The starting design was an 84-residue helical minibinder, modelled against a phage integrase family protein from Rhodospirillales. Its second and third helices lay against an arginine-rich target helix, and the loop after them reached toward the target's N-terminus. All structures and binding changes described here were computed, reflecting how a prediction model judged each variant's interface, and none was measured.

Target sequence: MSRLRERMIEDMTLAGMAPESQRAYLRSVRQLAAYYRRSPDHLGEDDVRTYLVGLVDKGVARGTFKTALFGIKFFFTRTLDVDWDLFKKDDFGFRNRSGCRMPFPMSTSAVCWAA

Starting binder sequence: MTKEQVKRLILRLAENPANAYAALGVLMEADLSTAEYWELQNELNEYLDEQGVDFDEDIPSEEEWERADREKEEVRREVLEEDQ

Backbone model:
């Protein structure tokens, strides 16, 4: 097996990422691997979704969650060449605009008002 | 466990690279404030970065996890006893 860490570092370097950002992303993937006790390339979309939802449910700081999301997204999309719908979401229950943003499915007649 | 006890536990575990992932598990399970978690996470992750811990070569087998979990409980007991 080739070393996934080295491949990810190469990809981040080619993307022009600063060393501090690279360290943060690597740590995010290592935490994911520790959580499941498996190499992260053996994880599926549902596994990664469950992990990220779990961070939100535990109330981790917003910056901690964003770093985890972006590092994991980078690893799966750039290093493993995976393209999951999970990574196409641009809001995980953190509000950054006026008005209402529902972090859950809109299966009931929930209404979002503009600010 | 206090932050200082958690710190002793994770650093003693991480002295053996076979326990690196168990040490990360202790952090994820510990009841720490956000500030305490960040501090210990940085310290452990700096150490693991220096050791070159990888997420495919250094993942323990099931048997290695069982051994690491037993050692974790042994070290936890030692740390708690030191503060009595």
């Amino acid at each position: 097996m080739s070393r996934l860490r080295e491949r990810m570092i190469e990809d981040m370097t080619l993307a022009g990422m600063a060393p501090e950002s690279q360290r943060a992303y690597l740590r995010s993937v290592r935490q994911l691997a520790a959580y499941y006790r498996r190499s992260p390339d053996h994880l599926g979309e549902d596994d990664v979704r469950t992990y990220l939802v779990g961070l939100v449910d535990k109330g981790v700081a917003r910056g901690t969650f964003k770093t985890a999301l972006f590092g994991i997204k980078f690893f799966f999309t750039r290093t493993l060449d995976v393209d999951w719908d999970l990574f196409k979401k641009d809001d995980f229950g953190f509000r950054n605009r006026s008005g209402c943003r529902m972090p859950f499915p809109m299966s009931t007649s929930a209404v979002c008002w503009a600010a | 466990m206090t932050k200082e006890q958690v710190k002793r536990l994770i650093l003693r575990l991480a002295e053996n690279p076979a326990n690196a992932y168990a040490a990360l598990g202790v952090l994820m399970e510990a009841d720490l404030s956000t500030a305490e978690y960040w501090e210990l996470q940085n310290e452990l992750n700096e150490y693991l970065d220096e050791q070159g811990v990888d997420f495919d070569e250094d993942i323990p087998s099931e048997e290695e996890w069982e051994r690491a979990d037993r050692e974790k409980e042994e070290v936890r007991r030692e740390v708690l006893e030191e503060d009595q």

On the binder's helix 2, Tyr21, Leu24 and Met28 gathered around target Ala34, while Asp49 on helix 3 formed salt bridges with target Arg27 and Arg30. From the binder's loop, Phe55 reached in among target Leu4, Leu26, Val29, Pro40 and Phe75. On helix 4, Trp65 and Asp69 met target Arg37. This design was the first baseline, the best design so far against which a mutant was judged.

The first mutant combined Tyr21Phe, Leu24Glu and Asp69Asn. Tyr21 had rested on target Arg30, Ala33 and Ala34, Leu24 on Arg30 and Ala34, and Asp69 had paired with target Arg37. The swaps were predicted to destabilize the complex greatly. No reliable binding mode emerged. A carboxylate beside a nonpolar patch and the loss of a salt bridge were both plausible costs.

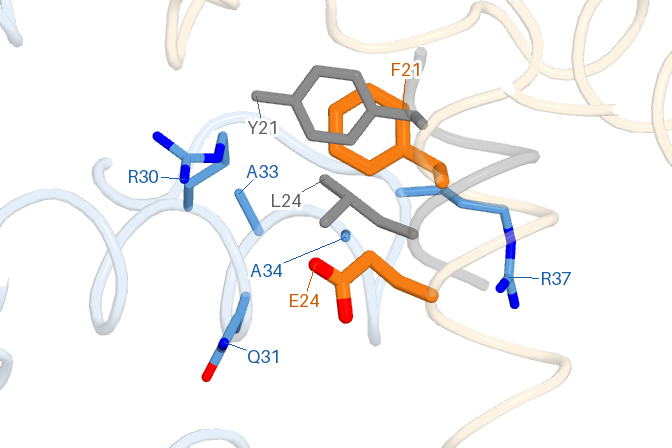
Tyr21Phe and Leu24Glu near target Arg30, Ala33 and Ala34, with old side chains in gray, new ones in orange and target residues in blue. Throughout, dashed lines are the polar contacts of just the one model drawn; a bond that most other predictions lack is treated as absent in the text.

Gly52Glu changed a loop residue whose backbone had hydrogen-bonded to target Arg3. Predicted stability stayed about the same, and the swap was not kept. Glu52 lay against target Arg5 and binder Met28 gained contact with target Gln31, but binder Asp56 lost its hydrogen bond to the backbone of target Leu4 and came near the like charge of target Asp41. These changes may have cancelled out.

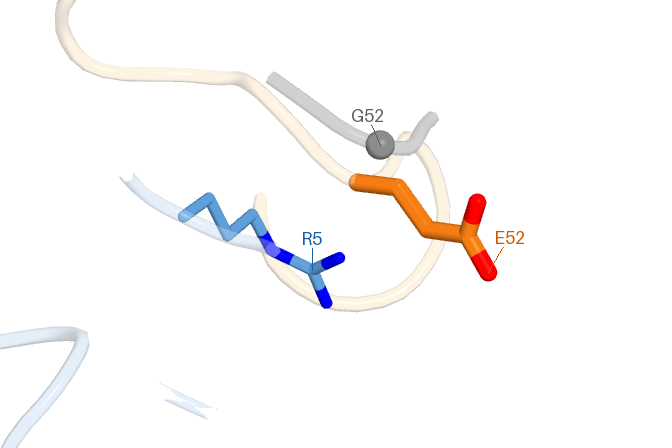
Gly52Glu beside target Arg5.

Next came Tyr21Gln, Asn45Glu and Glu57Trp. Tyr21 had covered the target's Ala33 and Ala34, Asn45 had hydrogen-bonded to target Arg30, and Glu57 had formed a salt bridge with target Arg3. A large destabilization was predicted. The binder could not be placed with confidence, so lost aromatic packing and disrupted polar pairings were only candidate explanations.

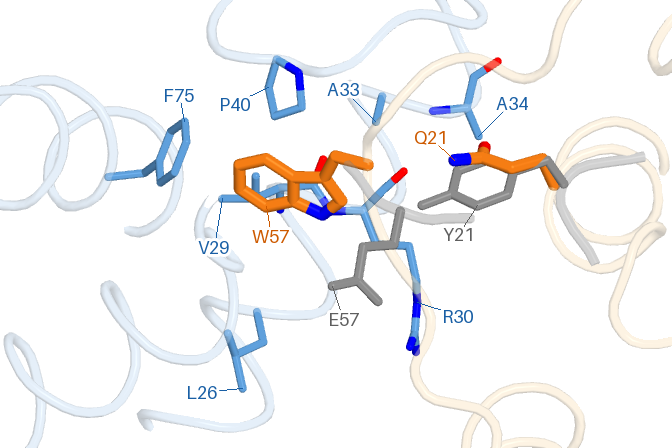
Glu57Trp and Tyr21Gln, overlaid on the earlier design's pose, with target Leu26, Arg30, Ala34 and Pro40.

Another mutant carried Asp49Tyr, Val53Gln and Asp56Tyr. Asp49 had bridged to target Arg27 and Arg30, Val53 had grazed target Arg5 and Arg30, and Asp56 had bonded to the backbone of target Leu4. This set was predicted to destabilize the complex severely, and it gave no trustworthy pose. Removing two acidic groups probably suited this positively charged surface poorly.

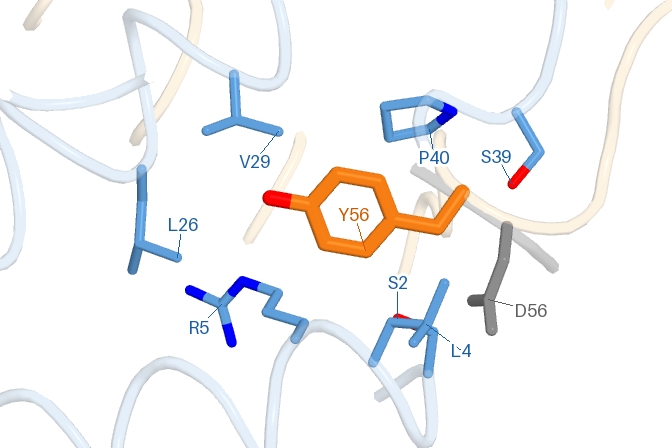
Asp56Tyr with target Ser2, Leu4 and Arg5.

Asp49Phe, Gly52Leu and Ile59Val replaced the same bridging aspartate, the glycine bonded to target Arg3, and an isoleucine lying on target Arg38 and Ser39. The complex was predicted to be less stable. Its geometry was uncertain, though phenylalanine could not have kept the salt bridges and valine offered less surface for packing.

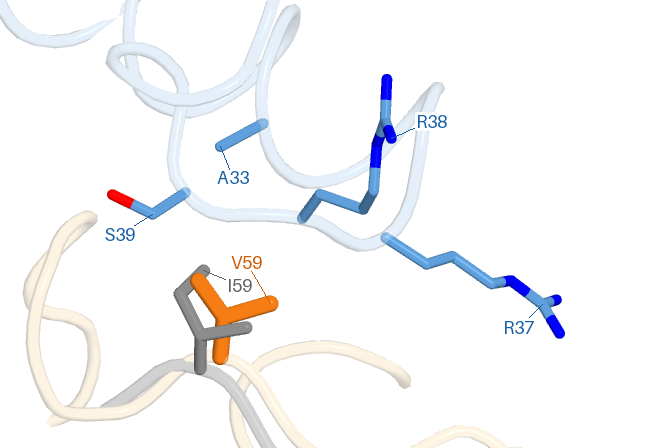
Ile59Val beside target Ala33, Arg37, Arg38 and Ser39.

Val53Trp, Phe55Val and Trp65Asp were tried together. Val53 had sat at the fringe of the interface, Phe55 in the hydrophobic pocket around target Leu26 and Val29, and Trp65 against target Arg37. The prediction was a much less stable complex, with no dependable placement of the binder. Valine would probably have left the pocket underfilled, although either accompanying swap could also have mattered.

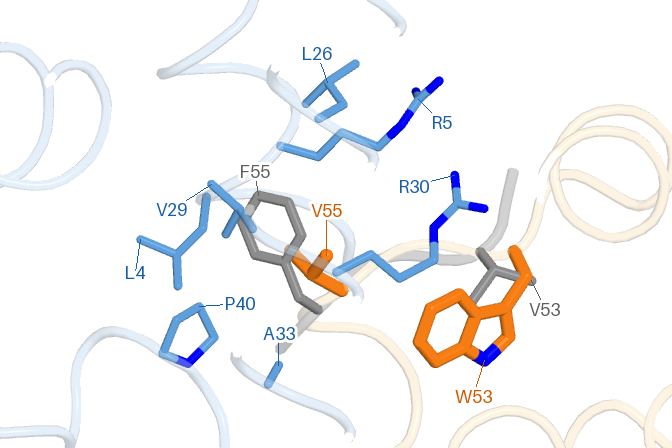
Phe55Val and Val53Trp with target Leu4, Leu26, Val29, Arg30 and Pro40.

The following mutant joined Asn42Arg, Phe55Tyr and Ile59Gly. Asn42 had just reached target Arg27, Phe55 had occupied the pocket, and Ile59 had leaned on target Arg38 and Ser39. Together they were predicted to destabilize the complex sharply. No contacts could be read reliably. Possible causes included an arginine facing another arginine, a hydroxyl buried among nonpolar groups, and a loop loosened by glycine.

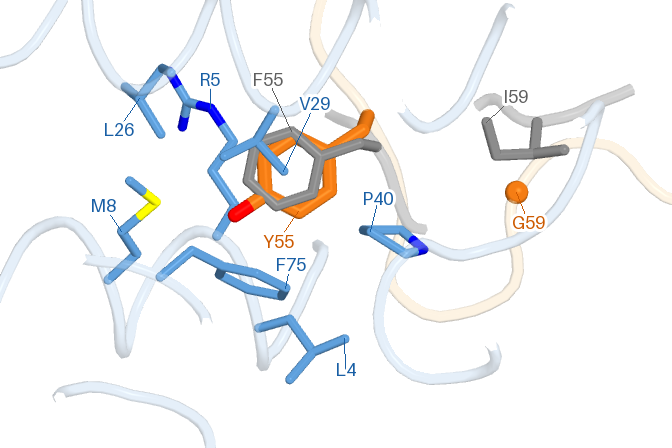
Phe55Tyr and Ile59Gly with target Leu4, Met8, Leu26, Val29 and Phe75.

Leu24Ile, Gln41Asp and Ile59Phe touched separate parts of the interface. Leu24 had lain on target Arg30 and Ala34, Gln41 had skimmed target Gln31, and Ile59 had met target Arg38 and Ser39. This mutant was predicted to stabilize the complex and became the baseline. Ile24 added contact with target Gln31, while binder Asp41 hydrogen-bonded to that glutamine and formed a salt bridge with target Arg27. Phe59 extended its position's reach to target Ala33 and Arg37. Elsewhere, binder Phe55 gained target Met8, and Asp49 traded its bridge to target Arg27 for contact with Arg23. Broader packing and a well-placed acid likely helped, but no single swap could be credited.

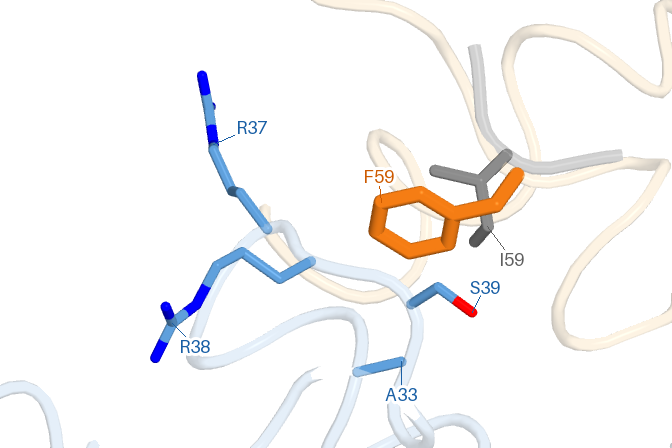
Ile59Phe beside target Ala33, Arg37, Arg38 and Ser39.

Ile24Leu and Phe59Ile then reversed two of those swaps, alongside Asn45Phe. Ile24 had reached target Gln31, Phe59 had reached target Ala33 and Arg37, and Asn45 had hydrogen-bonded to target Arg30. The combination was predicted to destabilize the complex. All those contacts disappeared, and Phe45 settled on target Arg23 and Arg27. This fitted a benefit from the broader packing, though the lost hydrogen bond could also have accounted for it.

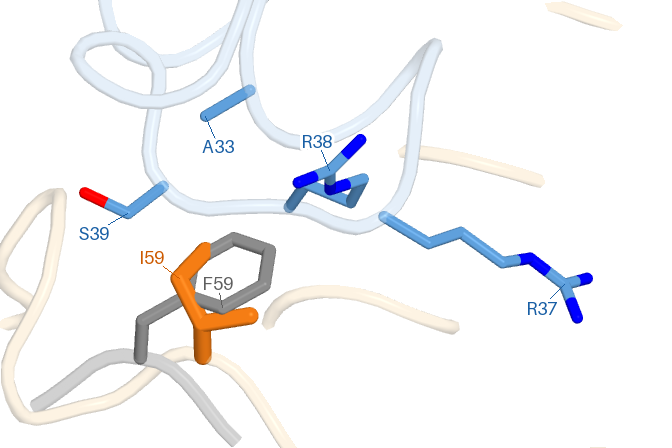
Phe59Ile beside target Ala33, Arg37, Arg38 and Ser39.

In the mutant with Tyr37Phe, Val53Ile and Asp54Ile, the tyrosine had lightly touched target Gln31, the valine had rested on target Arg30, and the aspartate had hydrogen-bonded to the backbone of target Arg5. Predicted stability fell steeply. Ile54 still lay against Arg5 but could not accept the bond. Binder Asp41 also lost its bridge to target Arg27, and Phe55 its backbone bond to target Ser39. Asp54 may have helped hold the loop in register, but it was never changed alone.

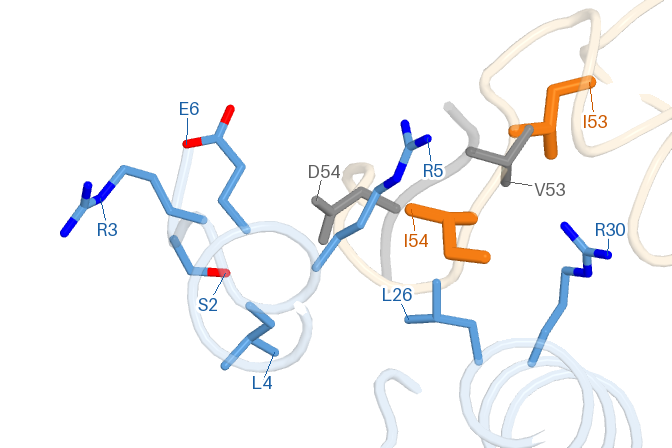
Asp54Ile and Val53Ile near target Arg3, Leu4, Arg5 and Arg30.

Ile24Gln, Glu29Asp and Phe59Leu came next. Ile24 had contacted target Arg30, Gln31 and Ala34, Glu29 had no consistent partner, and Phe59 had covered target Ala33 and Arg37 through Ser39. These swaps were predicted to destabilize the complex strongly, leaving its arrangement unresolved. A polar side chain at 24 and a smaller one at 59 may have weakened two packing sites at once.

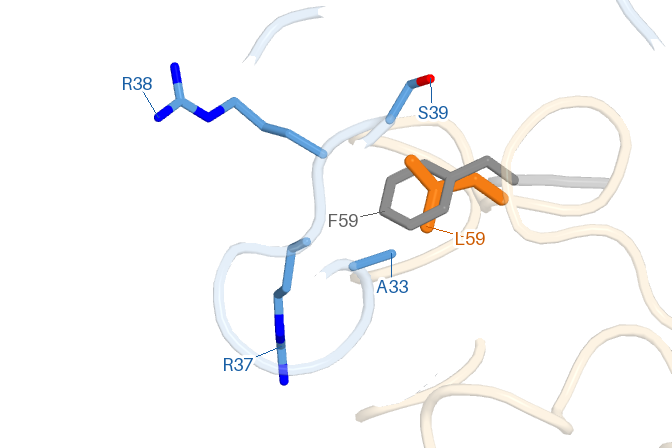
Phe59Leu beside target Ala33, Arg37, Arg38 and Ser39.

Phe59Leu was also combined with Met28Tyr and Val53Ala, whose original residues had touched target Tyr35 and Arg30, respectively. Destabilization was predicted. The binder shifted, and although Tyr28 reached target Tyr35 and Lys58, Ala53 and Leu59 made only glancing contact. Binder Phe55 lost target Met8 and its bond to Ser39, suggesting that the smaller side chains seated the loop less well.

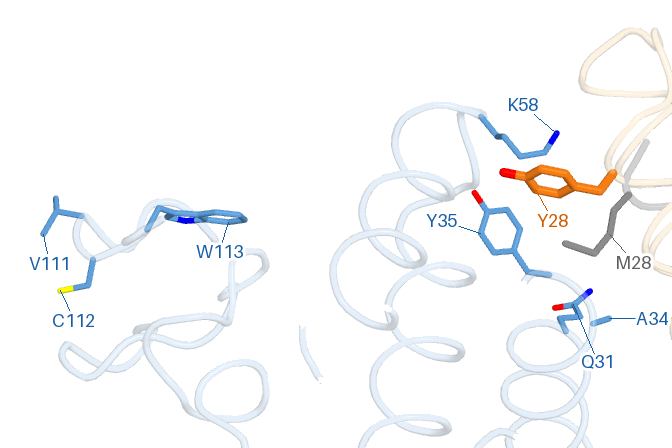
Met28Tyr with target Gln31, Ala34, Tyr35 and Lys58.

Ser33Gly, Tyr37Phe and Phe59Glu altered a serine with no lasting target contact, the tyrosine near target Gln31, and the ring spanning target Ala33 and Arg37 through Ser39. The mutant was predicted to destabilize the complex. Glu59 formed a salt bridge with target Arg38 and hydrogen bonds to His42 and the Ser39 backbone, but the binder moved and Phe55 again lost its Met8 and Ser39 contacts. The new polar bonds apparently did not make up for what was lost.

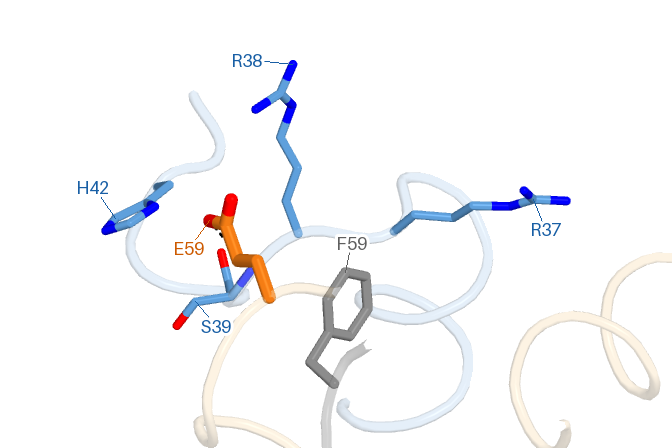
Phe59Glu near target Arg37, Arg38, Ser39 and His42, with the old binder overlaid on the new pose.

Val53Leu alone changed the loop residue that had rested on target Arg30. It was predicted to stabilize the complex and was carried into the baseline. Leu53 only brushed target Arg5 and Arg30, and binder Asn42 lost a hydrogen bond to target Arg27, so the contacts did not explain the gain. Leucine may have suited the loop's shape better than the beta-branched valine.

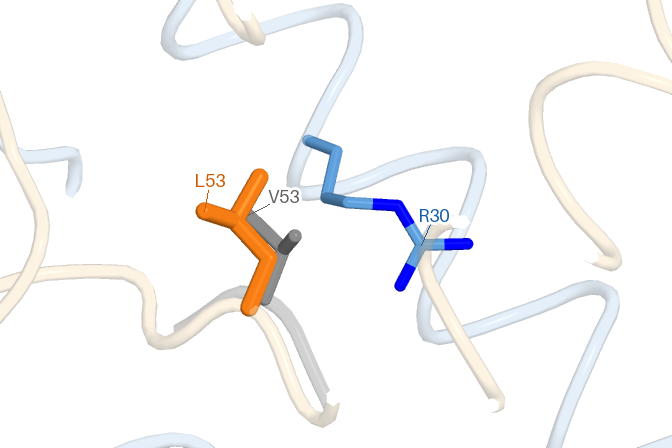
Val53Leu beside target Arg30.

Gly52Glu was tried again on this baseline, where the glycine made only faint contact with target Arg5. Here the swap was predicted to destabilize the complex. Glu52 lay against Arg5 as before, and the contacts offered no clear reason why a previously neutral swap now carried a cost.

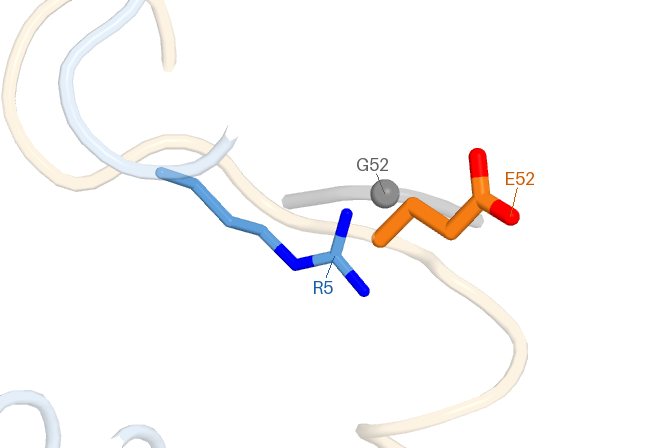
Gly52Glu next to target Arg5.

Ala22Leu and Glu46Ala were then combined with Gly52Glu. Neither Ala22 on helix 2 nor Glu46 on helix 3 had touched the target consistently, while Gly52 had grazed target Arg5. The three swaps were predicted to stabilize the complex, and all were kept. Leu22 just reached target Arg37, Ala46 made no lasting contact, and Glu52 rested on target Arg5. Binder Lys72 also no longer sat near the like charge of target Arg37. Since Gly52Glu alone had been unfavorable on this baseline, the gain seemed to depend on one or both helix swaps, perhaps through eased repulsion or steadier helices.

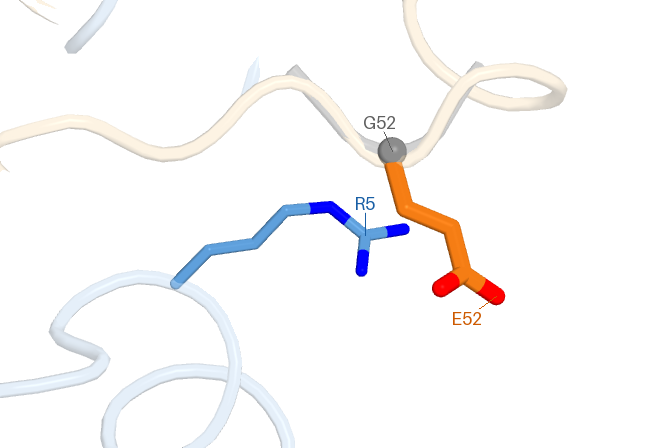
Gly52Glu shown with target Arg5.

That mutant was the best design overall, with a confidently modelled interface and a complex predicted to be far more stable than the starting one. It carried Ala22Leu, Leu24Ile, Gln41Asp, Glu46Ala, Gly52Glu, Val53Leu and Ile59Phe.

Final binder sequence: MTKEQVKRLILRLAENPANAYLAIGVLMEADLSTAEYWELDNELNAYLDEQELDFDEDFPSEEEWERADREKEEVRREVLEEDQ

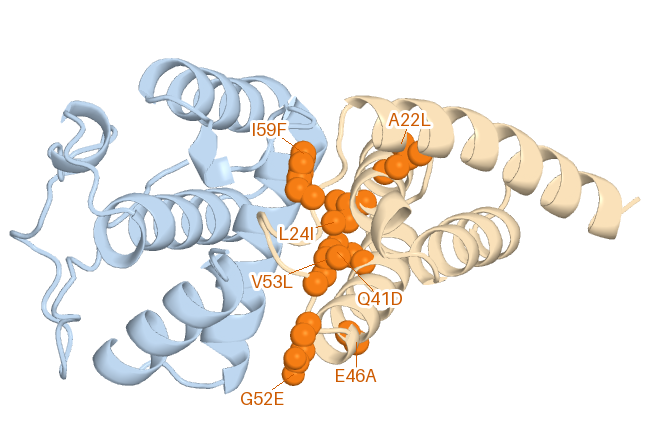
The whole final complex, with the target in pale blue, the binder in pale orange and side chains that differ from the start as orange spheres.

Against this target, the predictions favored nonpolar anchors surrounded by acidic and hydrogen-bonding groups. Binder Phe55 filled the pocket lined by target Leu4, Met8, Leu26, Val29, Pro40 and Phe75, while Phe59 spread over target Ala33 and Arg37 through Ser39. Binder Tyr21, Ile24 and Met28 covered the target helix from Arg30 to Tyr35. Around them, binder Asp41, Asp49, Glu57 and Asp69 paired with target Arg27, Arg30, Arg3 and Arg37, respectively, with Asn45 bonding to target Arg30 and Asp54 to the target's N-terminal backbone. Leucine at binder position 53 was the only swap predicted to help on its own.

The predictions disfavored mutants that replaced either phenylalanine, put a polar residue at binder position 24, or exchanged interface acids for hydrophobic side chains. Those lessons came from combined swaps, so they supported the overall pattern more firmly than any one position: keep the aromatic anchors seated and give the target's arginines acidic partners.